Side-chain swaps in a minibinder for a YHS domain protein

The target is a YHS domain protein from Bacteroidota.

Target sequence: MKKHIAIILVFLLHFFAFSQKTEHRNLDNKLAIQGYDPVSYIEQNKAVKGKKEFAVNVNGVIYYTSSAKNKELLKKFPTKYEPAYGGWCAFAMGDYGEKVEINPNTFKVIDGKTYLFYNKLFTNTLTSWNKNEEKLKKQANQNWEKLTKK

Starting binder: QDPDYTDAQLEVFKAELFDLMDRLNAADKNGDKAEEASLLAQIRALRNKVGPHTFFYLLALFGRREKRERRERGRAREANGLDDDEED

Folding the sequences together gives this model.
Amino acid sequence: MKKHIAIILVFLLHFFAFSQKTEHRNLDNKLAIQGYDPVSYIEQNKAVKGKKEFAVNVNGVIYYTSSAKNKELLKKFPTKYEPAYGGWCAFAMGDYGEKVEINPNTFKVIDGKTYLFYNKLFTNTLTSWNKNEEKLKKQANQNWEKLTKK
Amino acid sequence: QDPDYTDAQLEVFKAELFDLMDRLNAADKNGDKAEEASLLAQIRALRNKVGPHTFFYLLALFGRREKRERRERGRAREANGLDDDEED
């Protein structure tokens, strides 16, 4: 009797953790970062379009990487290479606590983590972010925690 | 720094932006480059009028509406209503 309750509880926790990992992510049919390589931002400081042949599944999130080397790096260190705030715009998360689409070419690496930004329609949010980065980063962390911890 | 707008003012600006964006998307579909350029100028003027933070907030609201409408069309086309995404 008690073993069945514990088994059910562990299963529910795994299901909840999986749902939360993908629920808040910026995905298009499970694909992250519009198919850009998450490794190249960190290792090359460059936005590089990935290839389907170098895809990696990280807990239900599909990433395209741009080489066999980058594919293996992402498999080994997924947390290192995943973008901040589920791949949503860092400025919007800091300023409004909102999930906003990004341009994969508009990025900044801060303390080994990739931040992505909206950049369209006369609005480059990386420029606005740079004017007040410390405050916006603190706010984005708080807002993201609120959104993901429900 | 943007002015503190009332909710009523924001609804007016939201309606203005949404109309301009819808007309811009239609002009793009029709290949009407002159209308597209005119609408982009009006959108830039709205940004200058309301301020950069307010304008970005309104853009975020438009993006959310567009994402919701695409999902609703996709679900209707697929018929049987599978839930592919829990959040809006």

Every structure and change in binding described here is a computer prediction, with nothing measured at the bench.

1. In the starting binder, our first reference, I43 rests against target F122, Y57 lies against target Y96, and E87 has no stable partner. Does combining I43→W, Y57→K and E87→Y compromise recognition of the target? Yes, predicted recognition suffers, so the reference stays. The model cannot place this design reliably, leaving no contacts to interpret, and none of the three swaps can be blamed individually.

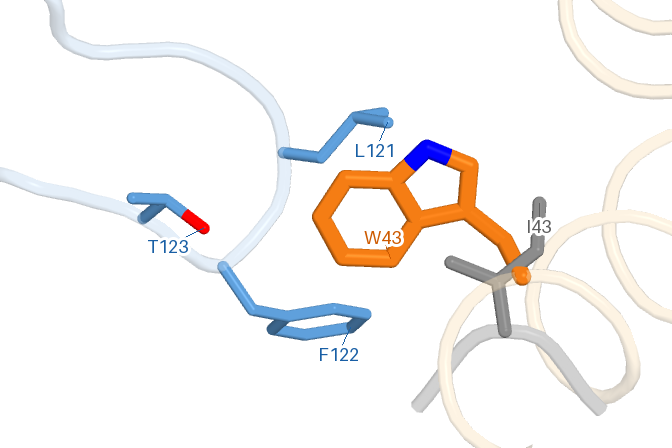
The I43→W swap near target L121, F122 and T123, with the old side chain in gray, the new one in orange and target residues in blue. Here and below, any dashes link polar atoms that lie close in one sampled model; the description keeps to bonds found in a majority of the models.

2. A60, on the binder's third helix, only grazes target V100. Would A60→R disrupt binding? No, it greatly enhances predicted binding, and this design becomes the reference. The arginine lies against target Y96, E98 and V100 and forms a salt bridge with E98. Filling that space with a complementary charge seems to outweigh the loss of binder H53's hydrogen bonds to target D95 and Y96.

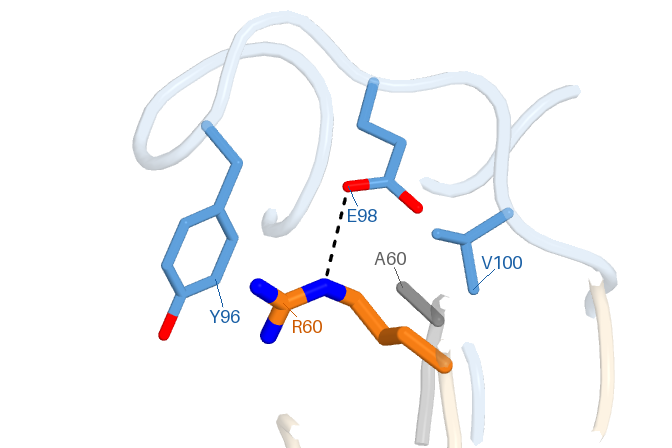
The A60→R swap beside target Y96, E98 and V100.

3. Binder L59, also on helix 3, touches target Y118 and L121, while binder R71 and D84 make no lasting contact. What happens to binding with L59→Q, R71→Q and D84→P together? Predicted binding improves, and all three swaps join the reference. Q59 hydrogen-bonds to target Y118 and T123 and to the backbone of K120 and L121. Q71 adds backbone-mediated bonds with target L27 and N29, and P84 just brushes N29. The new hydrogen bonds plausibly help, though no single swap can take the credit.

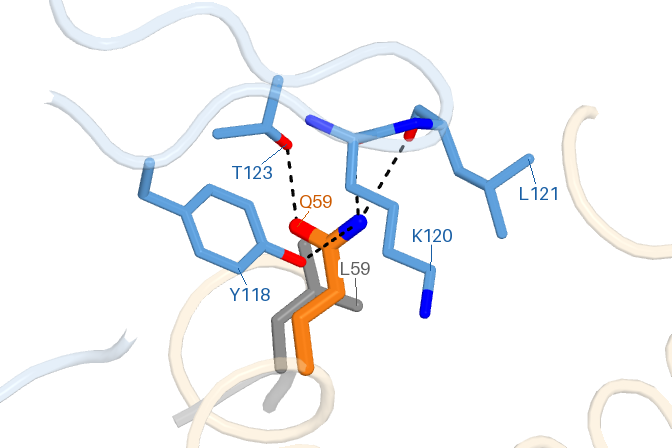
The L59→Q swap among target Y118, K120, L121 and T123.

4. R44, on the binder's second helix, leans on target F122. Does binding get worse or better with R44→L? Most likely neither, according to the model, so R44 stays. Leucine touches the same ring, suggesting that this contact does not need a charge.

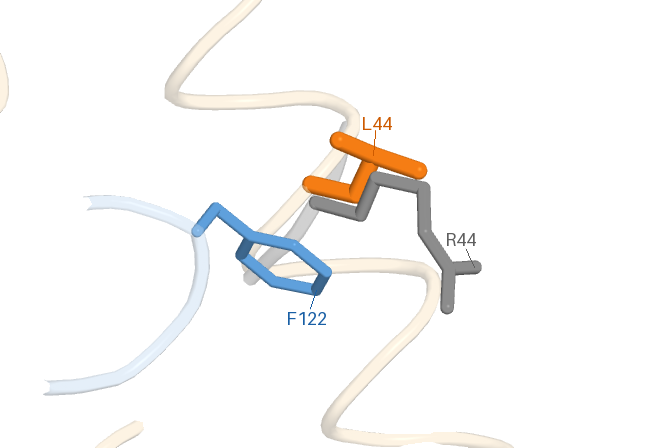
The R44→L swap next to target F122.

5. Binder K67, on helix 3, hydrogen-bonds to target N26 and the L27 backbone, forms salt bridges with D28 and E101, and touches W88. Does K67→R compromise recognition? No, predicted recognition is essentially unaffected, and the reference keeps lysine. Arginine retains only target W88 and E101 as partners, so the other links may add little.

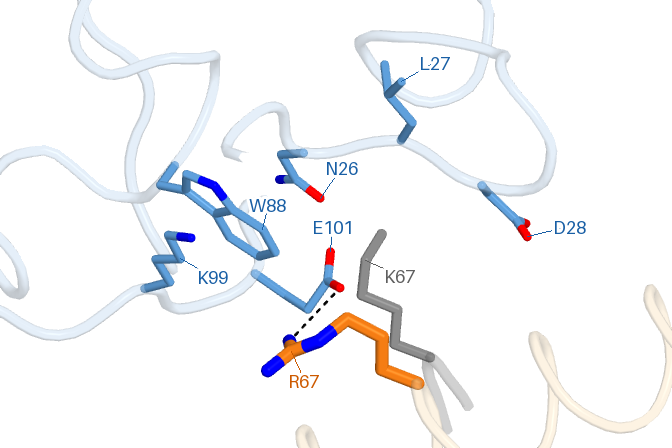
The K67→R swap with target N26, L27, D28, W88, K99 and E101.

6. P84, in the binder's tail loop, makes only glancing contact with target N29. Would P84→S disrupt binding? No, modelled binding looks undisturbed, and P84 remains. Serine finds no regular partner. Elsewhere, binder K67 loses its links to target N26 and D28, and binder D83 its salt bridge to target K52, apparently at little cost.

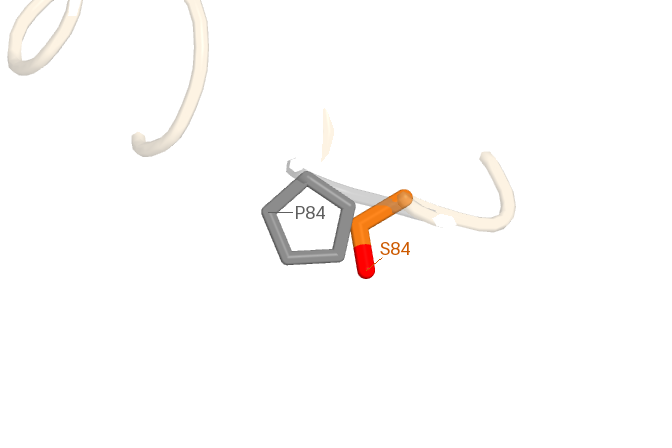
The P84→S swap, with the old binder overlaid on the new pose.

7. Binder E78, late in helix 3, has no consistent contact with the target. What happens when the binder carries E78→L? Binding is expected to stay level, and the swap is set aside. Leucine does not engage the target either, which probably explains the indifference.

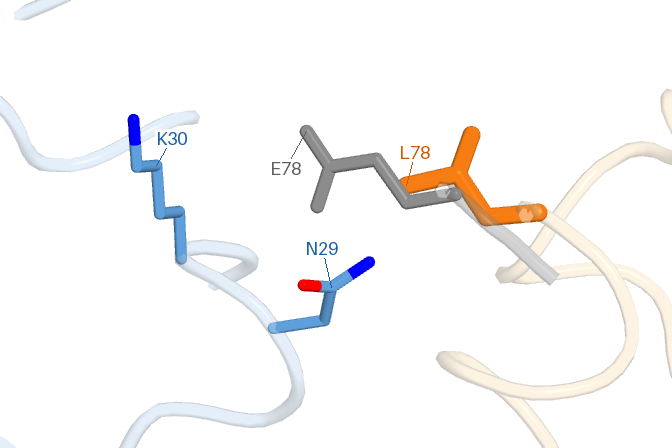
The E78→L swap with target N29 and K30.

8. Binder Q71 hydrogen-bonds to the backbone of target L27 and, through its own backbone, to target N29. Is binding worse or better with Q71→E? The prediction is about even, so Q71 stays. Both bonds disappear, as do several polar links from binder K67, while binder D85 gains a hold on target N29. That may compensate, but the contacts do not fully explain the tie.

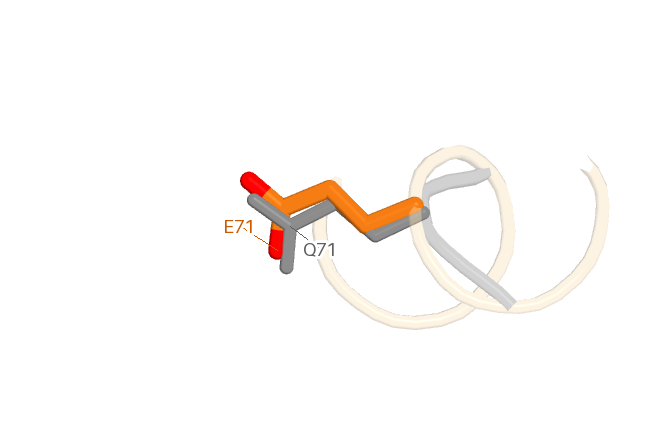
The Q71→E swap, with the old binder superimposed on the new pose.

9. In the binder's tail, D85 sits against target L31 and hydrogen-bonds to Y64 on a target strand. Does D85→H compromise recognition? No, predicted recognition improves, making this design the reference. Histidine keeps both contacts and adds hydrogen bonds to the backbone of target D28 and N29. These probably secure the tail, and removing a negative charge near D28 may also help.

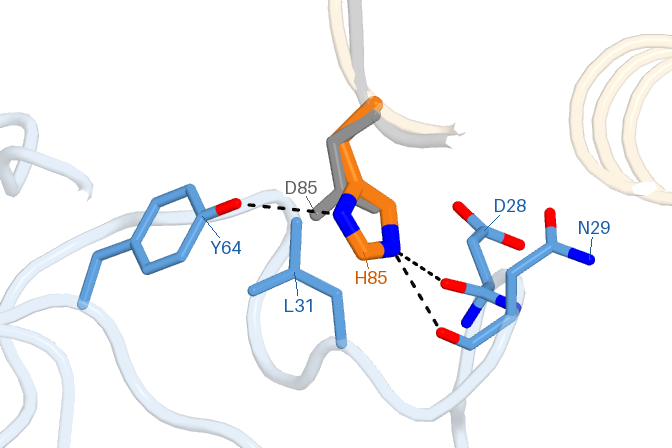
The D85→H swap among target D28, N29, L31 and Y64.

10. Binder F56, on helix 3, nestles among target F91, Y96, V100, Y118, T123 and T125. Would F56→E disrupt binding? Yes, computed binding weakens, and F56 is retained. Of those six partners, glutamate keeps only T123. Binder L24 and Q59 also lose contacts with target L121, although binder R60 gains a hydrogen bond to target Y96. This largely aromatic pocket likely suits a nonpolar ring better than a charged group that prefers water.

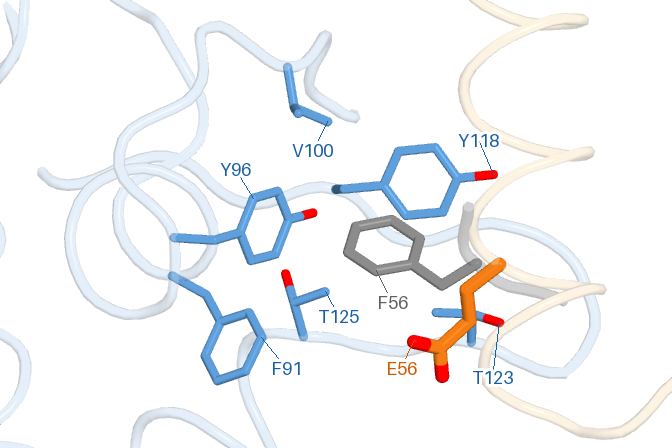
The F56→E swap amid target F91, Y96, V100, Y118, T123 and T125.

11. Binder R44 still lies against target F122. What happens to binding with R44→W? It holds roughly steady in the prediction, and the reference is unchanged. Tryptophan meets F122 too, but its larger surface picks up no other partner, which may be why nothing is gained.

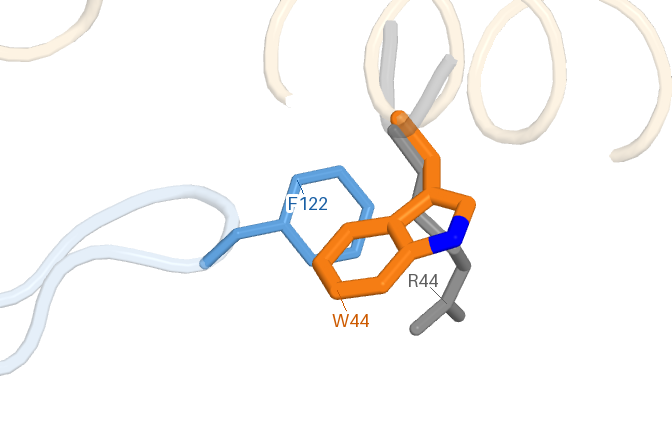
The R44→W swap beside target F122.

12. At that same contact with target F122, does binding get worse or better with the binder swap R44→Q? Most likely neither, the model suggests, and arginine stays. Glutamine also reaches the ring. With four quite different side chains performing alike, this contact appears undemanding.

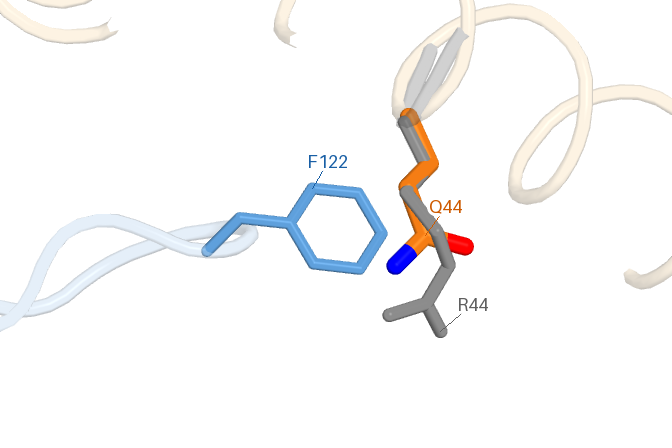
The R44→Q swap alongside target F122.

13. L24, on the binder's first helix, touches target L121. Does L24→K compromise recognition? No, computed recognition is much the same, and L24 is kept. Lysine also rests on L121, presumably using the hydrocarbon stretch of its side chain in place of leucine.

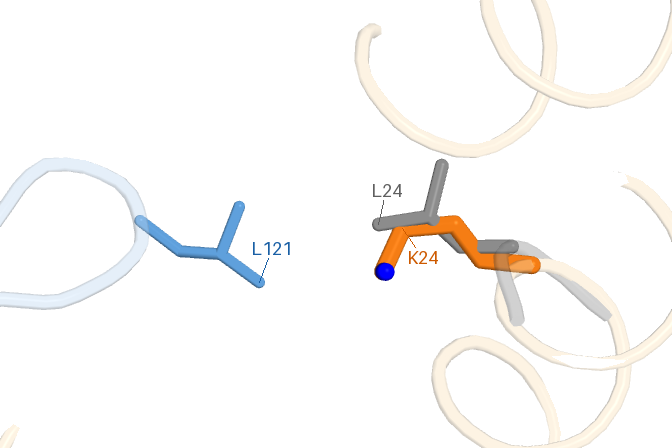
The L24→K swap next to target L121.

14. Binder Q59 lies against target Y118 and hydrogen-bonds to it, to T123 and to the backbone of K120 and L121. Would Q59→R disrupt binding? Yes, predicted binding falls sharply, so the reference keeps glutamine. Arginine holds on to Y118 alone, and binder F56 loses touch with target F91. Glutamine's amide can both donate and accept hydrogen bonds, whereas arginine's longer, charged side chain only donates and probably fits this loop poorly.

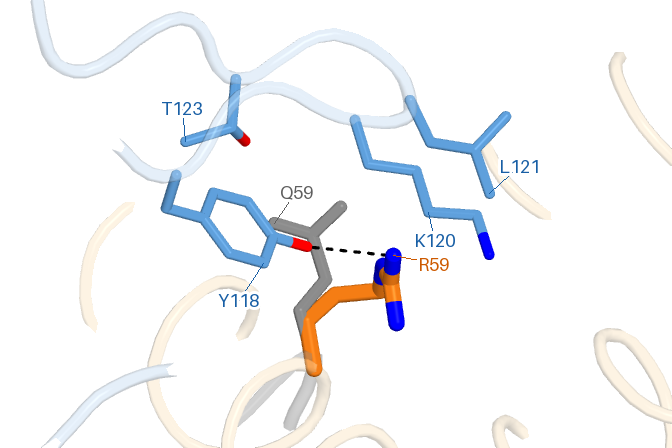
The Q59→R swap among target Y118, K120, L121 and T123.

15. Binder K29, on helix 1, has no settled contact with the target. What happens when the binder carries K29→A? Binding is predicted to stay level, and the swap is not adopted. Alanine also lacks a partner, as expected for a position outside the interface.

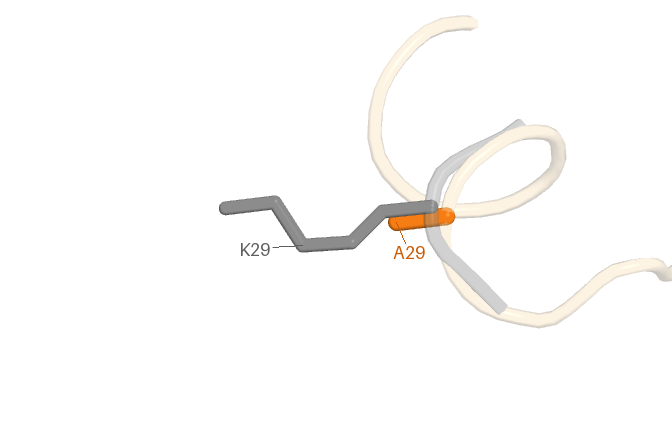
The K29→A swap, with no target residue near enough to show.

16. Binder R60 spans target Y96, E98 and V100 and pairs its charge with E98. Is binding worse or better with R60→L? Worse, the model predicts, so R60 stays. Leucine touches only V100, the residue that alanine grazed. Nonpolar bulk seems an inadequate substitute for arginine's reach and salt bridge.

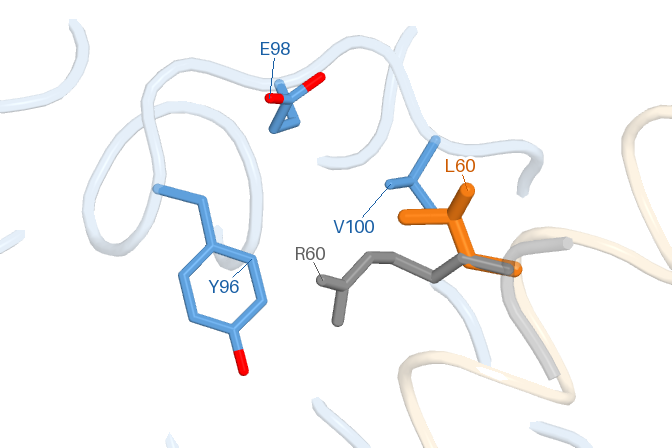
The R60→L swap beside target Y96, E98 and V100.

The best design overall carries L59→Q, A60→R, R71→Q, D84→P and D85→H. It is predicted to bind far better than the starting binder, with a confidently modelled interface.

Final binder: QDPDYTDAQLEVFKAELFDLMDRLNAADKNGDKAEEASLLAQIRALRNKVGPHTFFYLQRLFGRREKRERQERGRAREANGLDPHEED

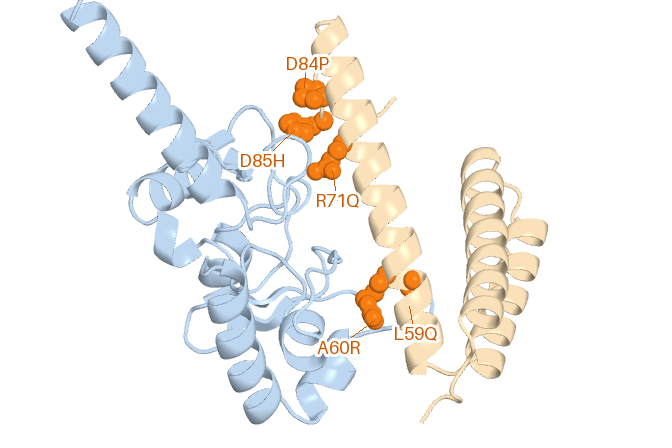
The final complex, with the target in pale blue, the binder in pale orange and the side chains that differ from the start as orange spheres.

For this target, the predictions favor an interface built around three positions on binder helix 3. Position 56 suits an aromatic ring that fills the pocket lined by target F91, Y96, V100 and Y118. Position 59 suits glutamine, whose amide bonds to the target loop running from Y118 to T123. Position 60 suits arginine, long and positive enough to pair with target E98. In the binder's tail, histidine is preferred over aspartate at 85, where it reaches the backbone of target D28 and N29.

Binder positions 24, 44, 67, 71 and 84 touch the target but tolerate the single swaps tried, while changes at 29 and 78 make no clear difference. The predictions argue against an acid at 56, arginine at 59, leucine in place of arginine at 60, and the combination of I43→W, Y57→K and E87→Y.